Client: The target is a GCN5-related N-acetyltransferase from Actinomycetes, with this sequence: MDAGRGAEHDEAVTSDDSASVEVPRRATPADAATVAQMLHDFNTEFGAPTPGTDELASRLSHLLAGEDVVVLLAGEPPTGLAVLSFRPNVWYPGPVAILDELYVRPGRRGHRLGSALLAASCGLVRSRGGALLEINVDGEDTDARRFYEARGFTNTEPNGTEPMLYYYREL

The starting minibinder is: MTPEEQARLAAIAARIFLERQPEYREKYPEVPDAEDEDDDGSQVTDSIIFLDEDGDEVRVDFFLFEVDGEYAMFVLNIERLPPRR

Folding the sequences together gives this model.
């Protein structure tokens, strides 16, 4: 069963690169403007504030050059992204990561891209010696909760029944 | 190596990976599944080595996983190997 035979190549076969465009990749500083636009669009769609694309791109040019913040992209042109923040944690021998954003543009193969980005995120954390990936999900977002719970995420301690809570205070 | 060159080399590796899907399925019949909540954190890794247009060997390290029945890859490292003397 060798599919490497290219005798019947046609335009449809050579033009279909959907698997290659769906392969997650790490963003580089050259992607800063693209990532900035995607993050801006995402927050704007949900009515959340944004510093604007110019400021986002400036911040991302710096962050993407380092190792503490990693953005994964999927699609060509990119239509999905994941933003990871890595930090040391005194209770773990390797880094702990937070998935700050997981966003797929509407109207694309969103479930597949989201799953691919999440799997790549988990794999990246493991490859860096980490064993924990954290996320925050609004309690009322039942679709997001179902998505993450189906993939092994939990919001309780192993022997507890109460959901863990995220608290914040603006200073 | 510039980030643009890294992205270009990663894209070449992804294309080679797609061409080798049947071989990876035979070599690794079970890989972590993005849809499986019981994933135990095991990671399947491999490398692709190819010659770029200048004749330099490039090694791309990646891990592979399954999503929606298809194998996918994520690039971990790209190394341009020095020419042999």
């Amino acid at each position: 069963m060798d599919a490497g035979r290219g005798a019947e190549h046609d335009e449809a076969v050579t033009s279909d690169d959907s698997a290659s465009v769906e392969v997650p990749r790490r963003a580089t500083p050259a992607d800063a403007a693209t990532v900035a636009q995607m993050l801006h669009d995402f927050n704007t769609e949900f009515g959340a504030p944004t510093p604007g694309t110019d400021e986002l791109a400036s911040r991302l040019s710096h962050l993407l050059a380092g190792e503490d913040v990693v953005v994964l992209l999927a699609g060509e042109p990119p239509t999905g992204l994941a933003v990871l923040s890595f930090r040391p944690n005194v209770w773990y021998p390797g880094p702990v990561a937070i998935l700050d954003e997981l966003y797929v543009r509407p109207g694309r193969r969103g479930h597949r891209l989201g799953s691919a980005l999440l799997a790549a995120s988990c794999g990246l954390v493991r490859s860096r010696g980490g064993a924990l990936l954290e996320i925050n999900v609004d309690g009322e977002d039942t679709d997001a909760r179902r998505f993450y719970e189906a993939r092994g995420f939990t919001n309780t301690e192993p022997n507890g029944t109460e959901p863990m809570l995220y608290y914040y205070r603006e200073l | 190596m510039t980030p643009e060159e890294q992205a270009r080399l990663a894209a070449i590796a992804a294309r080679i990976f797609l061409e080798r899907q049947p071989e990876y399925r035979e070599k690794y019949p079970e890989v972590p599944d993005a849809e499986d909540e019981d994933d135990d954190g095991s990671q399947v890794t491999d490398s692709i080595i190819f010659l770029d247009e200048d004749g330099d060997e490039v090694r791309v390290d990646f891990f592979l996983f399954e999503v929606d029945g298809e194998y996918a890859m994520f690039v971990l490292n790209i190394e341009r190997l020095p020419p042999r003397r």

Consultant: All structures and binding outcomes here are predictions from modelled interfaces, not measurements.

Client: Trial 1 is F74A. The binder's Phe74, on strand 3, rests against the target's Pro24, Arg25, Leu72, Ala120 and Leu124. What happens?

Consultant: The variant is predicted to bind far worse, with no reliable placement on the target. The ring probably fills a mostly hydrophobic patch that a methyl group cannot cover. The starting design remains the running best.

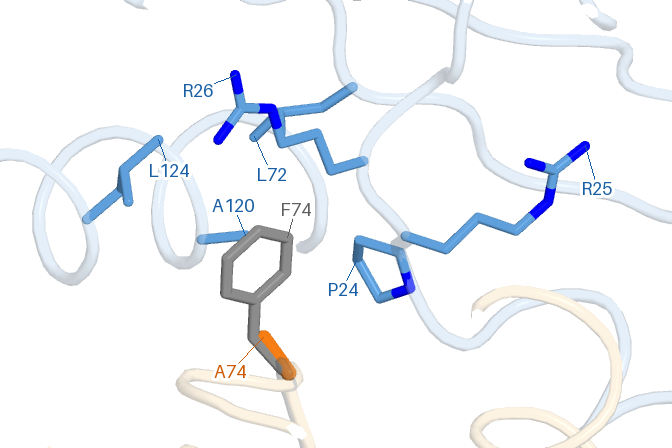
F74A on the earlier pose, with the old side chain gray, the new one orange, and target residues including Pro24, Leu72 and Leu124 blue. Each close-up shows one of several predicted models, with close polar atoms joined by dashes; the text goes by what most predictions agree on, which may be fewer bonds.

Client: Trial 2 is Q6E, in the binder's helix 1, where Gln6 has no steady target contact.

Consultant: It is predicted to improve binding, so Glu6 is carried forward. Glu6 has no steady partner either, but the pose shifts and the binder's Glu37 loses its backbone hydrogen bond to target Ala150. These contacts don't explain the gain.

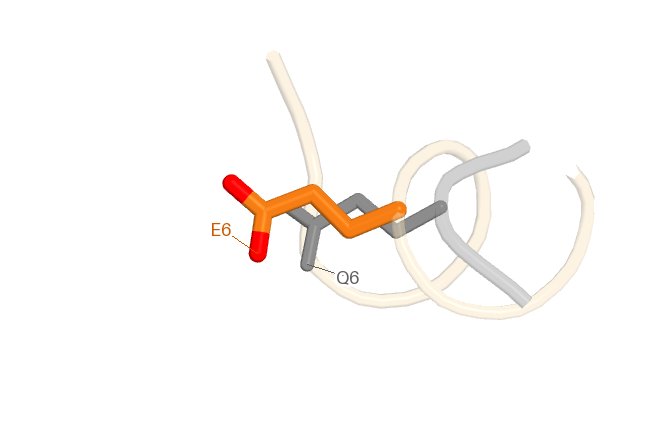
Q6E, with no target residue near enough to draw.

Client: Trial 3 combines P3W, E37H and Q43E. The binder's Pro3 touches target Thr28 and Pro29. In its loop, Glu37 meets target Arg151, while Gln43 touches target Arg126 and hydrogen-bonds to the Gly123 backbone.

Consultant: The set is computed to be strongly unfavorable, and no dependable pose emerges. Tryptophan adds bulk, histidine removes a negative charge beside arginine, and glutamate cannot donate glutamine's hydrogen bond. Any of these could contribute.

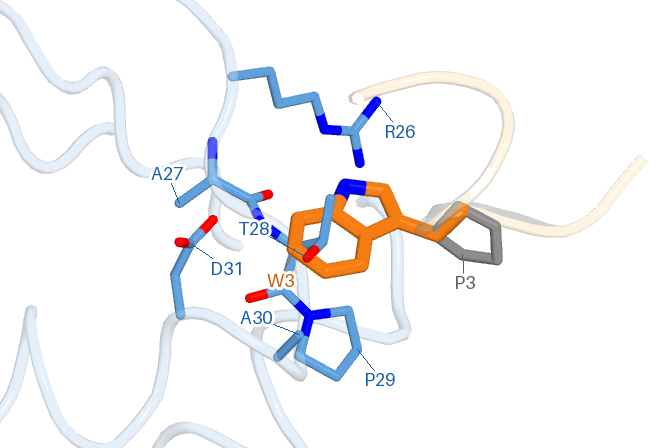
P3W on the earlier pose, near target Thr28, Pro29 and Ala30.

Client: Trial 4 pairs E35D with Q43V. The binder's loop residue Glu35 hydrogen-bonds to target His111 and Ser115 and forms a salt bridge with Arg151. Gln43 still meets target Gly123 and Arg126.

Consultant: This pair is predicted to impair binding and is dropped. Asp35 keeps Ser115 and Arg151 but loses His111, and Val43 keeps only Arg126. The binder's Leu18 also leaves target Val23. The lost hydrogen bonds may matter, though neither mutation is isolated.

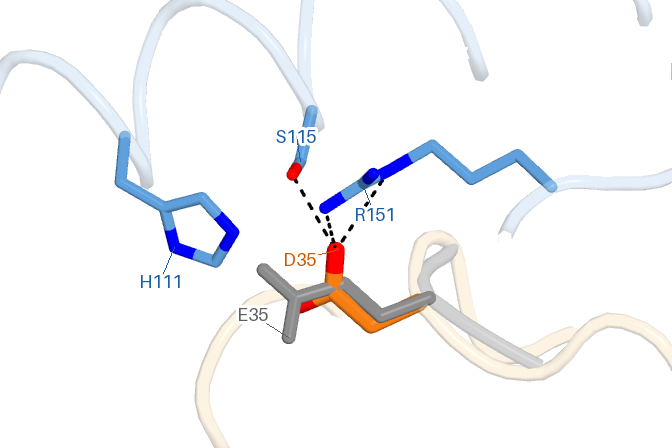
E35D beside target His111, Ser115 and Arg151.

Client: What about trial 5, A10L? The binder's Ala10, in helix 1, has no regular partner on the target.

Consultant: It is predicted to be very harmful, leaving the binder's position uncertain. Target contacts offer no explanation, but a larger side chain might disturb the binder's own packing.

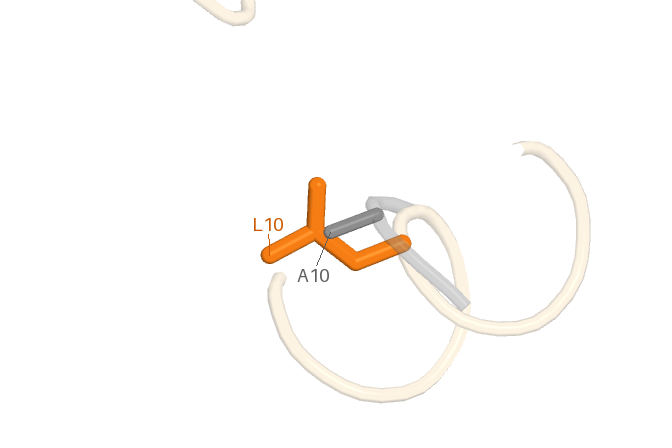
A10L on the earlier pose, with no target residue close enough to show.

Client: Trial 6 makes F74A with Glu6 present. Phe74 still contacts target Pro24, Arg25, Leu72, Ala120 and Leu124.

Consultant: Again the variant is predicted to bind far worse and cannot be placed reliably. Glu6 apparently does not compensate for the missing ring.

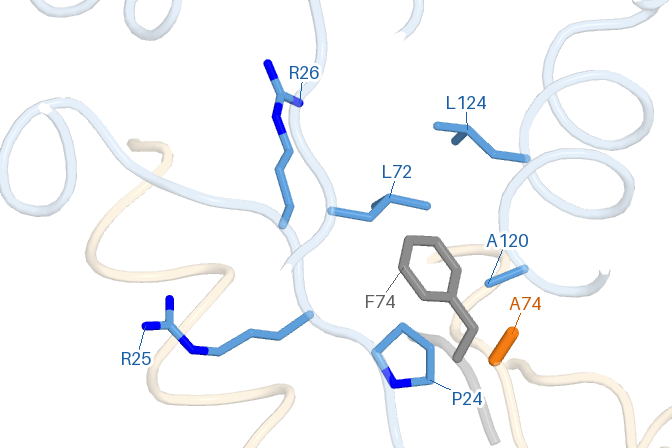
F74A among target Pro24, Arg25, Leu72, Ala120 and Leu124.

Client: Trial 7 joins G41R and E53D to F74A. In the binder's loops, Gly41 grazes target Arg126 and Glu53 has no steady contact, while Phe74 occupies its usual patch.

Consultant: Together they are predicted to impair binding severely, with no trustworthy pose. Losing Phe74 is probably enough to explain that, so we learn little about the other two mutations.

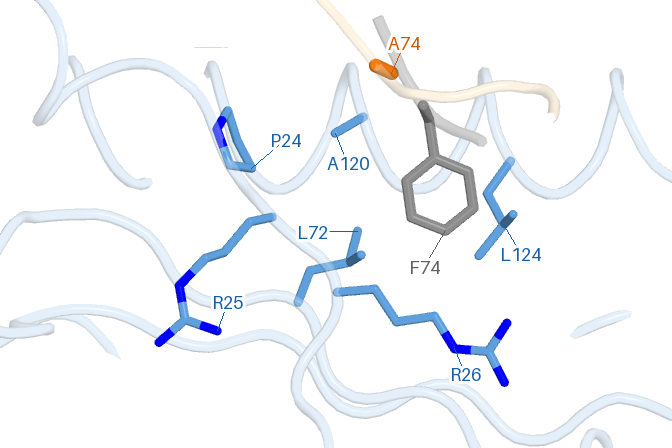
F74A facing target Pro24, Leu72, Ala120 and Leu124.

Client: Trial 8 brings R20N, E35D and D68Y. The binder's Arg20, in helix 1, has no steady contact. Glu35 engages target His111, Ser115 and Arg151, and loop residue Asp68 brushes target Arg112.

Consultant: This design is predicted to bind better and becomes the running best. The pose shifts, and Tyr68 lies against His111 and Arg112. Asp35 retains the Ser115 hydrogen bond and Arg151 salt bridge, while Asn20 finds no partner. No single mutation earns the credit, but the shorter acid at 35 appears acceptable in this setting.

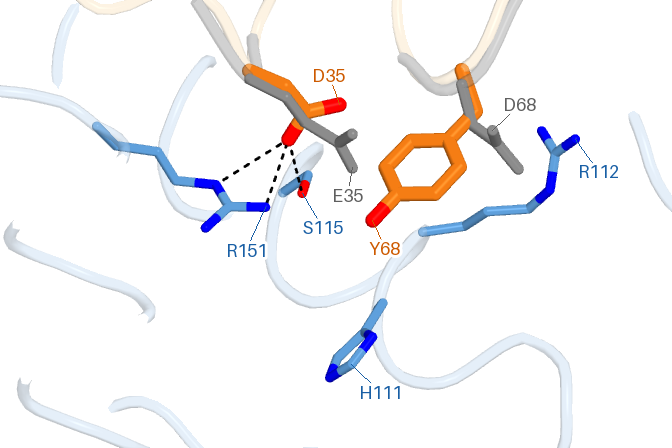
E35D and D68Y with target His111, Arg112, Ser115 and Arg151.

Client: Trial 9 is D39V with the reversal Y68D. The binder's loop residue Asp39 has a salt bridge to target Arg126, and Tyr68 touches target His111 and Arg112.

Consultant: The pair is computed to be favorable, and both mutations are kept. Val39 sits against target Ala119, and Asp68 forms a salt bridge with Arg112. The binder's Pro3 moves from target Thr28 and Pro29 to Ala65. Its Glu6 pairs with target Arg26, though close to the like-charged Glu67, and its Gln43 loses the bond to target Gly123. The new nonpolar contact and charge pairs plausibly outweigh the losses.

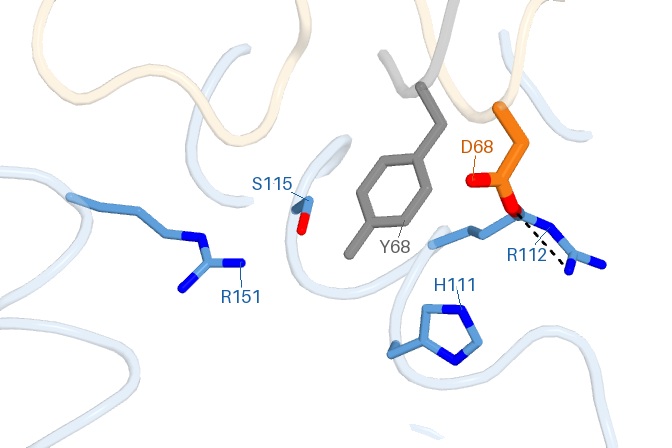
Y68D with target His111, Arg112, Ser115 and Arg151.

Client: Trial 10 tries E4L and V67K. The binder's Glu4, in helix 1, skims target Thr28 and Pro29. Its Val67, on strand 2, contacts target Arg112 and Ala116.

Consultant: They are predicted to be very harmful, and the binder finds no convincing position. Lysine would put a positive charge beside Arg112, a plausible problem, although E4L may share the blame.

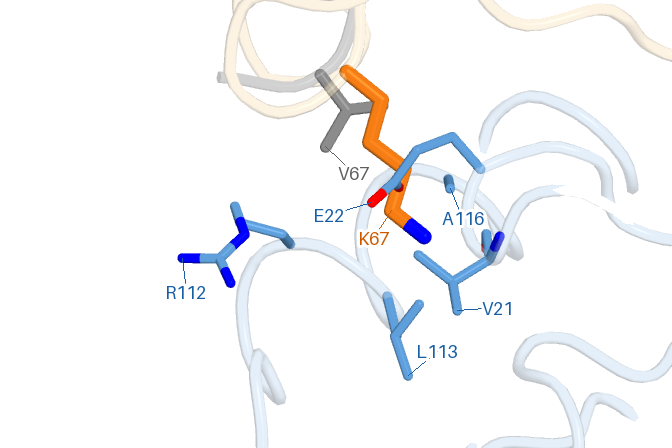
V67K on the earlier pose, near target Glu22, Arg112 and Ala116.

Client: Trial 11 has S42D, D61E and M73I. The binder's loop residue Ser42 touches target Arg126, Asp61 on strand 2 lacks a steady contact, and Met73 on strand 3 meets target Val23.

Consultant: The variant is predicted to bind worse. Ile73 keeps Val23, but Asp42 loses Arg126 despite their opposite charges, and Glu61 gains nothing. The binder's Pro3 returns to target Thr28 and Pro29, and Glu6 loses its salt bridge. The cost could lie in either the loop or the helix.

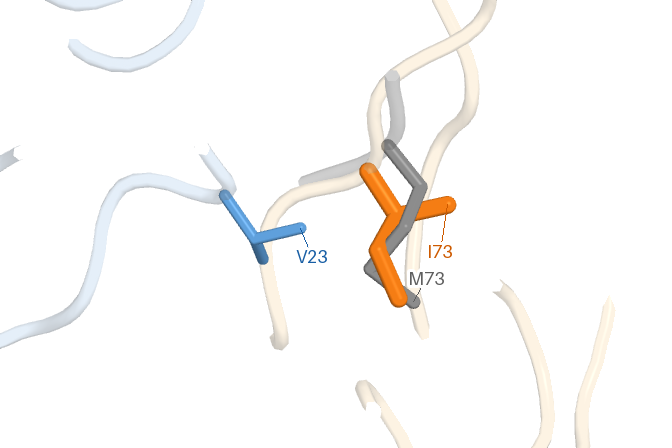
M73I next to target Val23.

Client: Trial 12 is V39D plus D40P. In the binder's loop, Val39 touches target Ala119, and Asp40 has a salt bridge to target Arg126.

Consultant: This is computed to be unfavorable. Both new residues only graze Arg126, and the binder's Glu6 again loses target Arg26. Giving up the Ala119 contact and these charge pairs probably hurts, and proline may also restrict the loop.

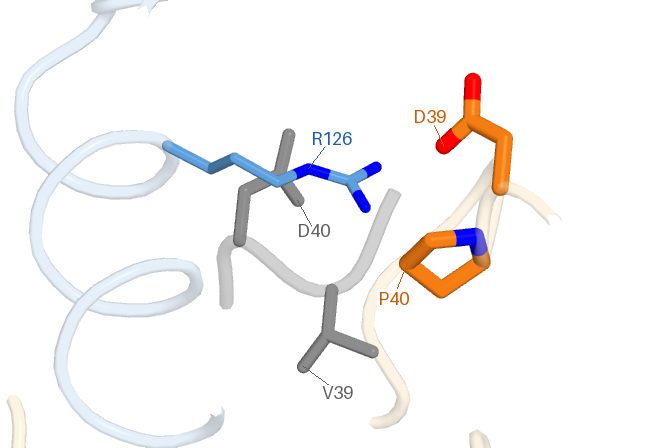
V39D and D40P near target Arg126, with the old binder laid onto the new pose.

Client: Trial 13 combines D40E, F65Q and L76K. The binder's Asp40 pairs with target Arg126, Phe65 on strand 2 covers target Ala116 and Ala119, and Leu76 on strand 3 meets target Gly123 and Ser127.

Consultant: The combination is predicted to bind far worse, without a dependable pose. Those small target residues expose a helix face suited to hydrophobic side chains, so glutamine and lysine probably cover it poorly. Their effects cannot be separated from each other or from D40E.

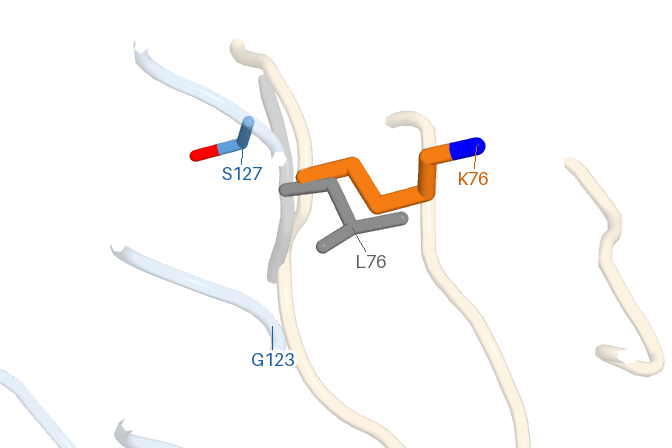
L76K on the earlier pose, beside target Gly123 and Ser127.

Client: Trial 14 pairs L76K with S42N. Leu76 contacts target Gly123 and Ser127, and Ser42 contacts target Arg126.

Consultant: These are predicted to impair binding greatly. Lys76 keeps Ser127 but loses Gly123, Asn42 scarcely reaches Arg126, and the binder's Glu6 loses its salt bridge. Suspicion of lysine at 76 grows, though it has not appeared alone.

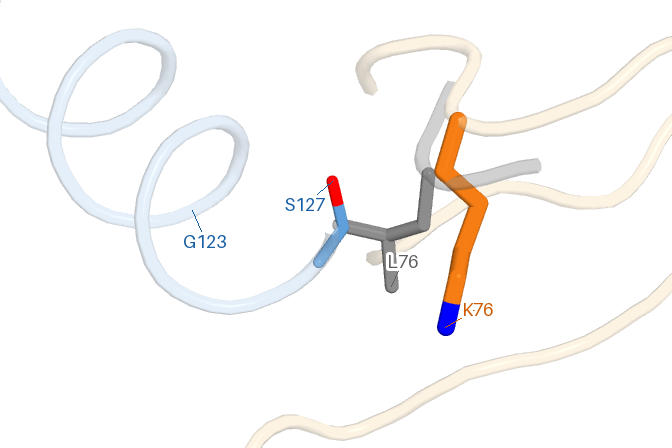
L76K with target Gly123 and Ser127.

Client: Trial 15 applies F74A to the running best, where Phe74 touches target Pro24, Leu72, Ala120 and Leu124.

Consultant: It is computed to be strongly unfavorable, and the placement again becomes unreliable. Even with its revised loop, the binder seems to depend on this ring as an anchor.

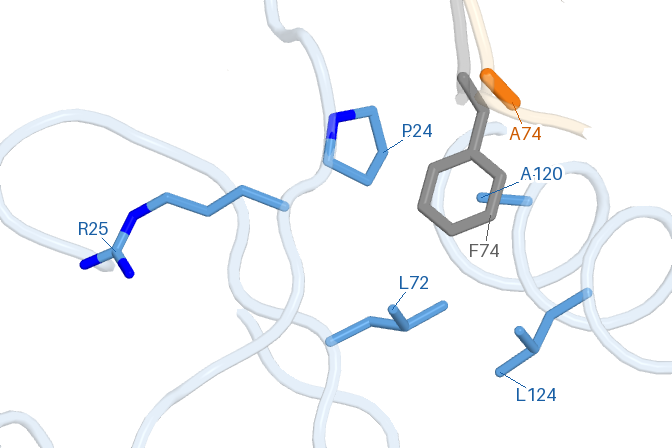
F74A surrounded by target Pro24, Arg25, Leu72, Ala120 and Leu124.

Client: Trial 16 is R15Y with A72H. The binder's Arg15, in helix 1, has no steady contact, and Ala72 on strand 3 lightly touches target Glu22.

Consultant: This variant is predicted to bind far worse. His72 settles against Glu22, while Tyr15 has no partner. The binder's Glu70 now touches target Arg112 but also nears the like-charged Glu22, and its Glu37 loses target Arg151. Repulsion may contribute, but the contacts don't clearly explain so large a drop.

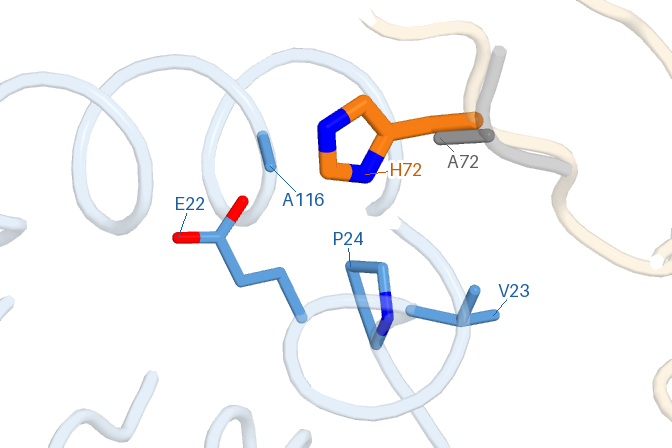
A72H near target Glu22, Val23, Pro24 and Ala116.

Client: How does trial 17, F63E, fare? The binder's Phe63, on strand 2, lies over target Gly123.

Consultant: It is predicted to be very harmful, with no credible pose. Glycine has no side chain, so a flat ring can approach the helix closely. Glutamate would probably lose that packing and bury an unpaired charge.

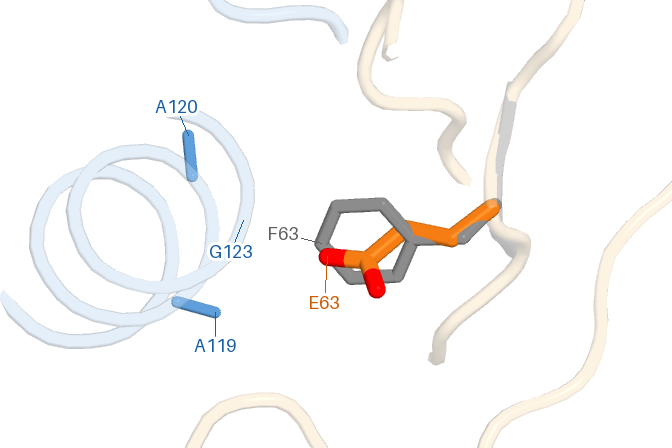
F63E on the earlier pose, by target Ala119, Ala120 and Gly123.

Client: Trial 18 makes R15N, F63Y and L76Q. The binder's Arg15 has no steady contact, Phe63 covers target Gly123, and Leu76 touches target Gly123 and Ser127.

Consultant: The set is predicted to impair binding severely and leaves the pose unresolved. Both strand mutations add polar groups to a hydrophobic face, a likely cost, but this does not show whether tyrosine alone would be tolerated.

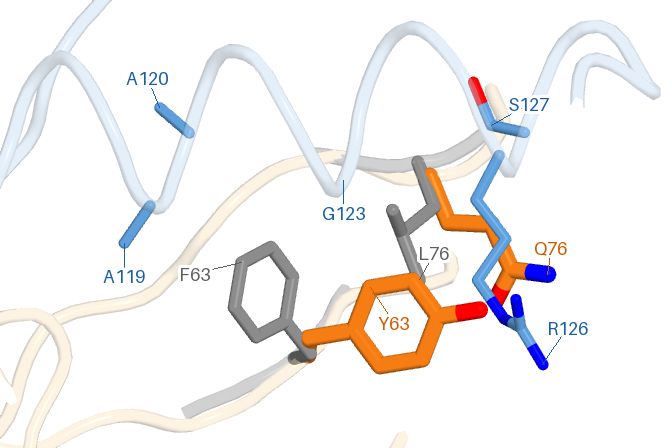
F63Y and L76Q on the earlier pose, near target Ala120, Gly123 and Ser127.

Client: Which design is best overall?

Consultant: The one from trial 9, carrying Q6E, R20N, E35D and D39V, which is predicted to bind far better than the start. Its sequence is: MTPEEEARLAAIAARIFLENQPEYREKYPEVPDADDEDVDGSQVTDSIIFLDEDGDEVRVDFFLFEVDGEYAMFVLNIERLPPRR

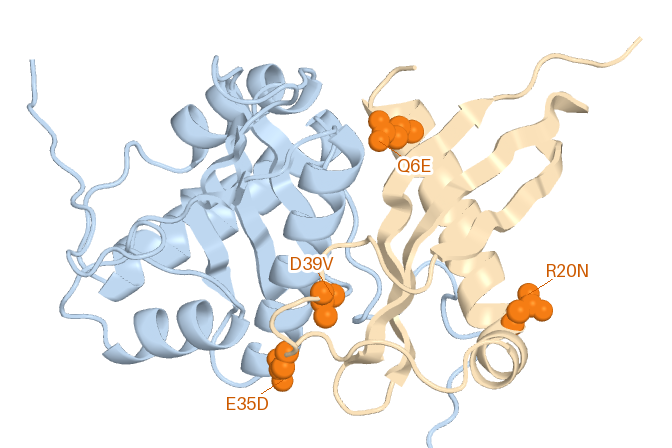
The final complex, with the target pale blue, the binder pale orange and side chains that differ from the start as orange spheres.

Client: What does this target want from a binder?

Consultant: The predictions favor a hydrophobic sheet face against the target helix running through Ala116, Gly123 and Ser127. The clearest evidence is for the binder's Phe74, which reaches target Pro24, Leu72, Ala120 and Leu124, followed by Phe63 over target Gly123. Nonpolar Phe65, Val67 and Leu76 complete that face, though their support comes from combined mutations.

Around it, the predictions favor acidic binder residues facing target arginines: Glu6 with Arg26, Asp35 with Arg151, Asp40 with Arg126, and Asp68 with Arg112. Placement seems to matter more than added charge, since the best design has valine at 39, against target Ala119. The predictions argue against shrinking Phe74 to alanine, putting charged or polar groups on the hydrophobic face, or assuming that a binder position without target contacts, such as Ala10, is free to change.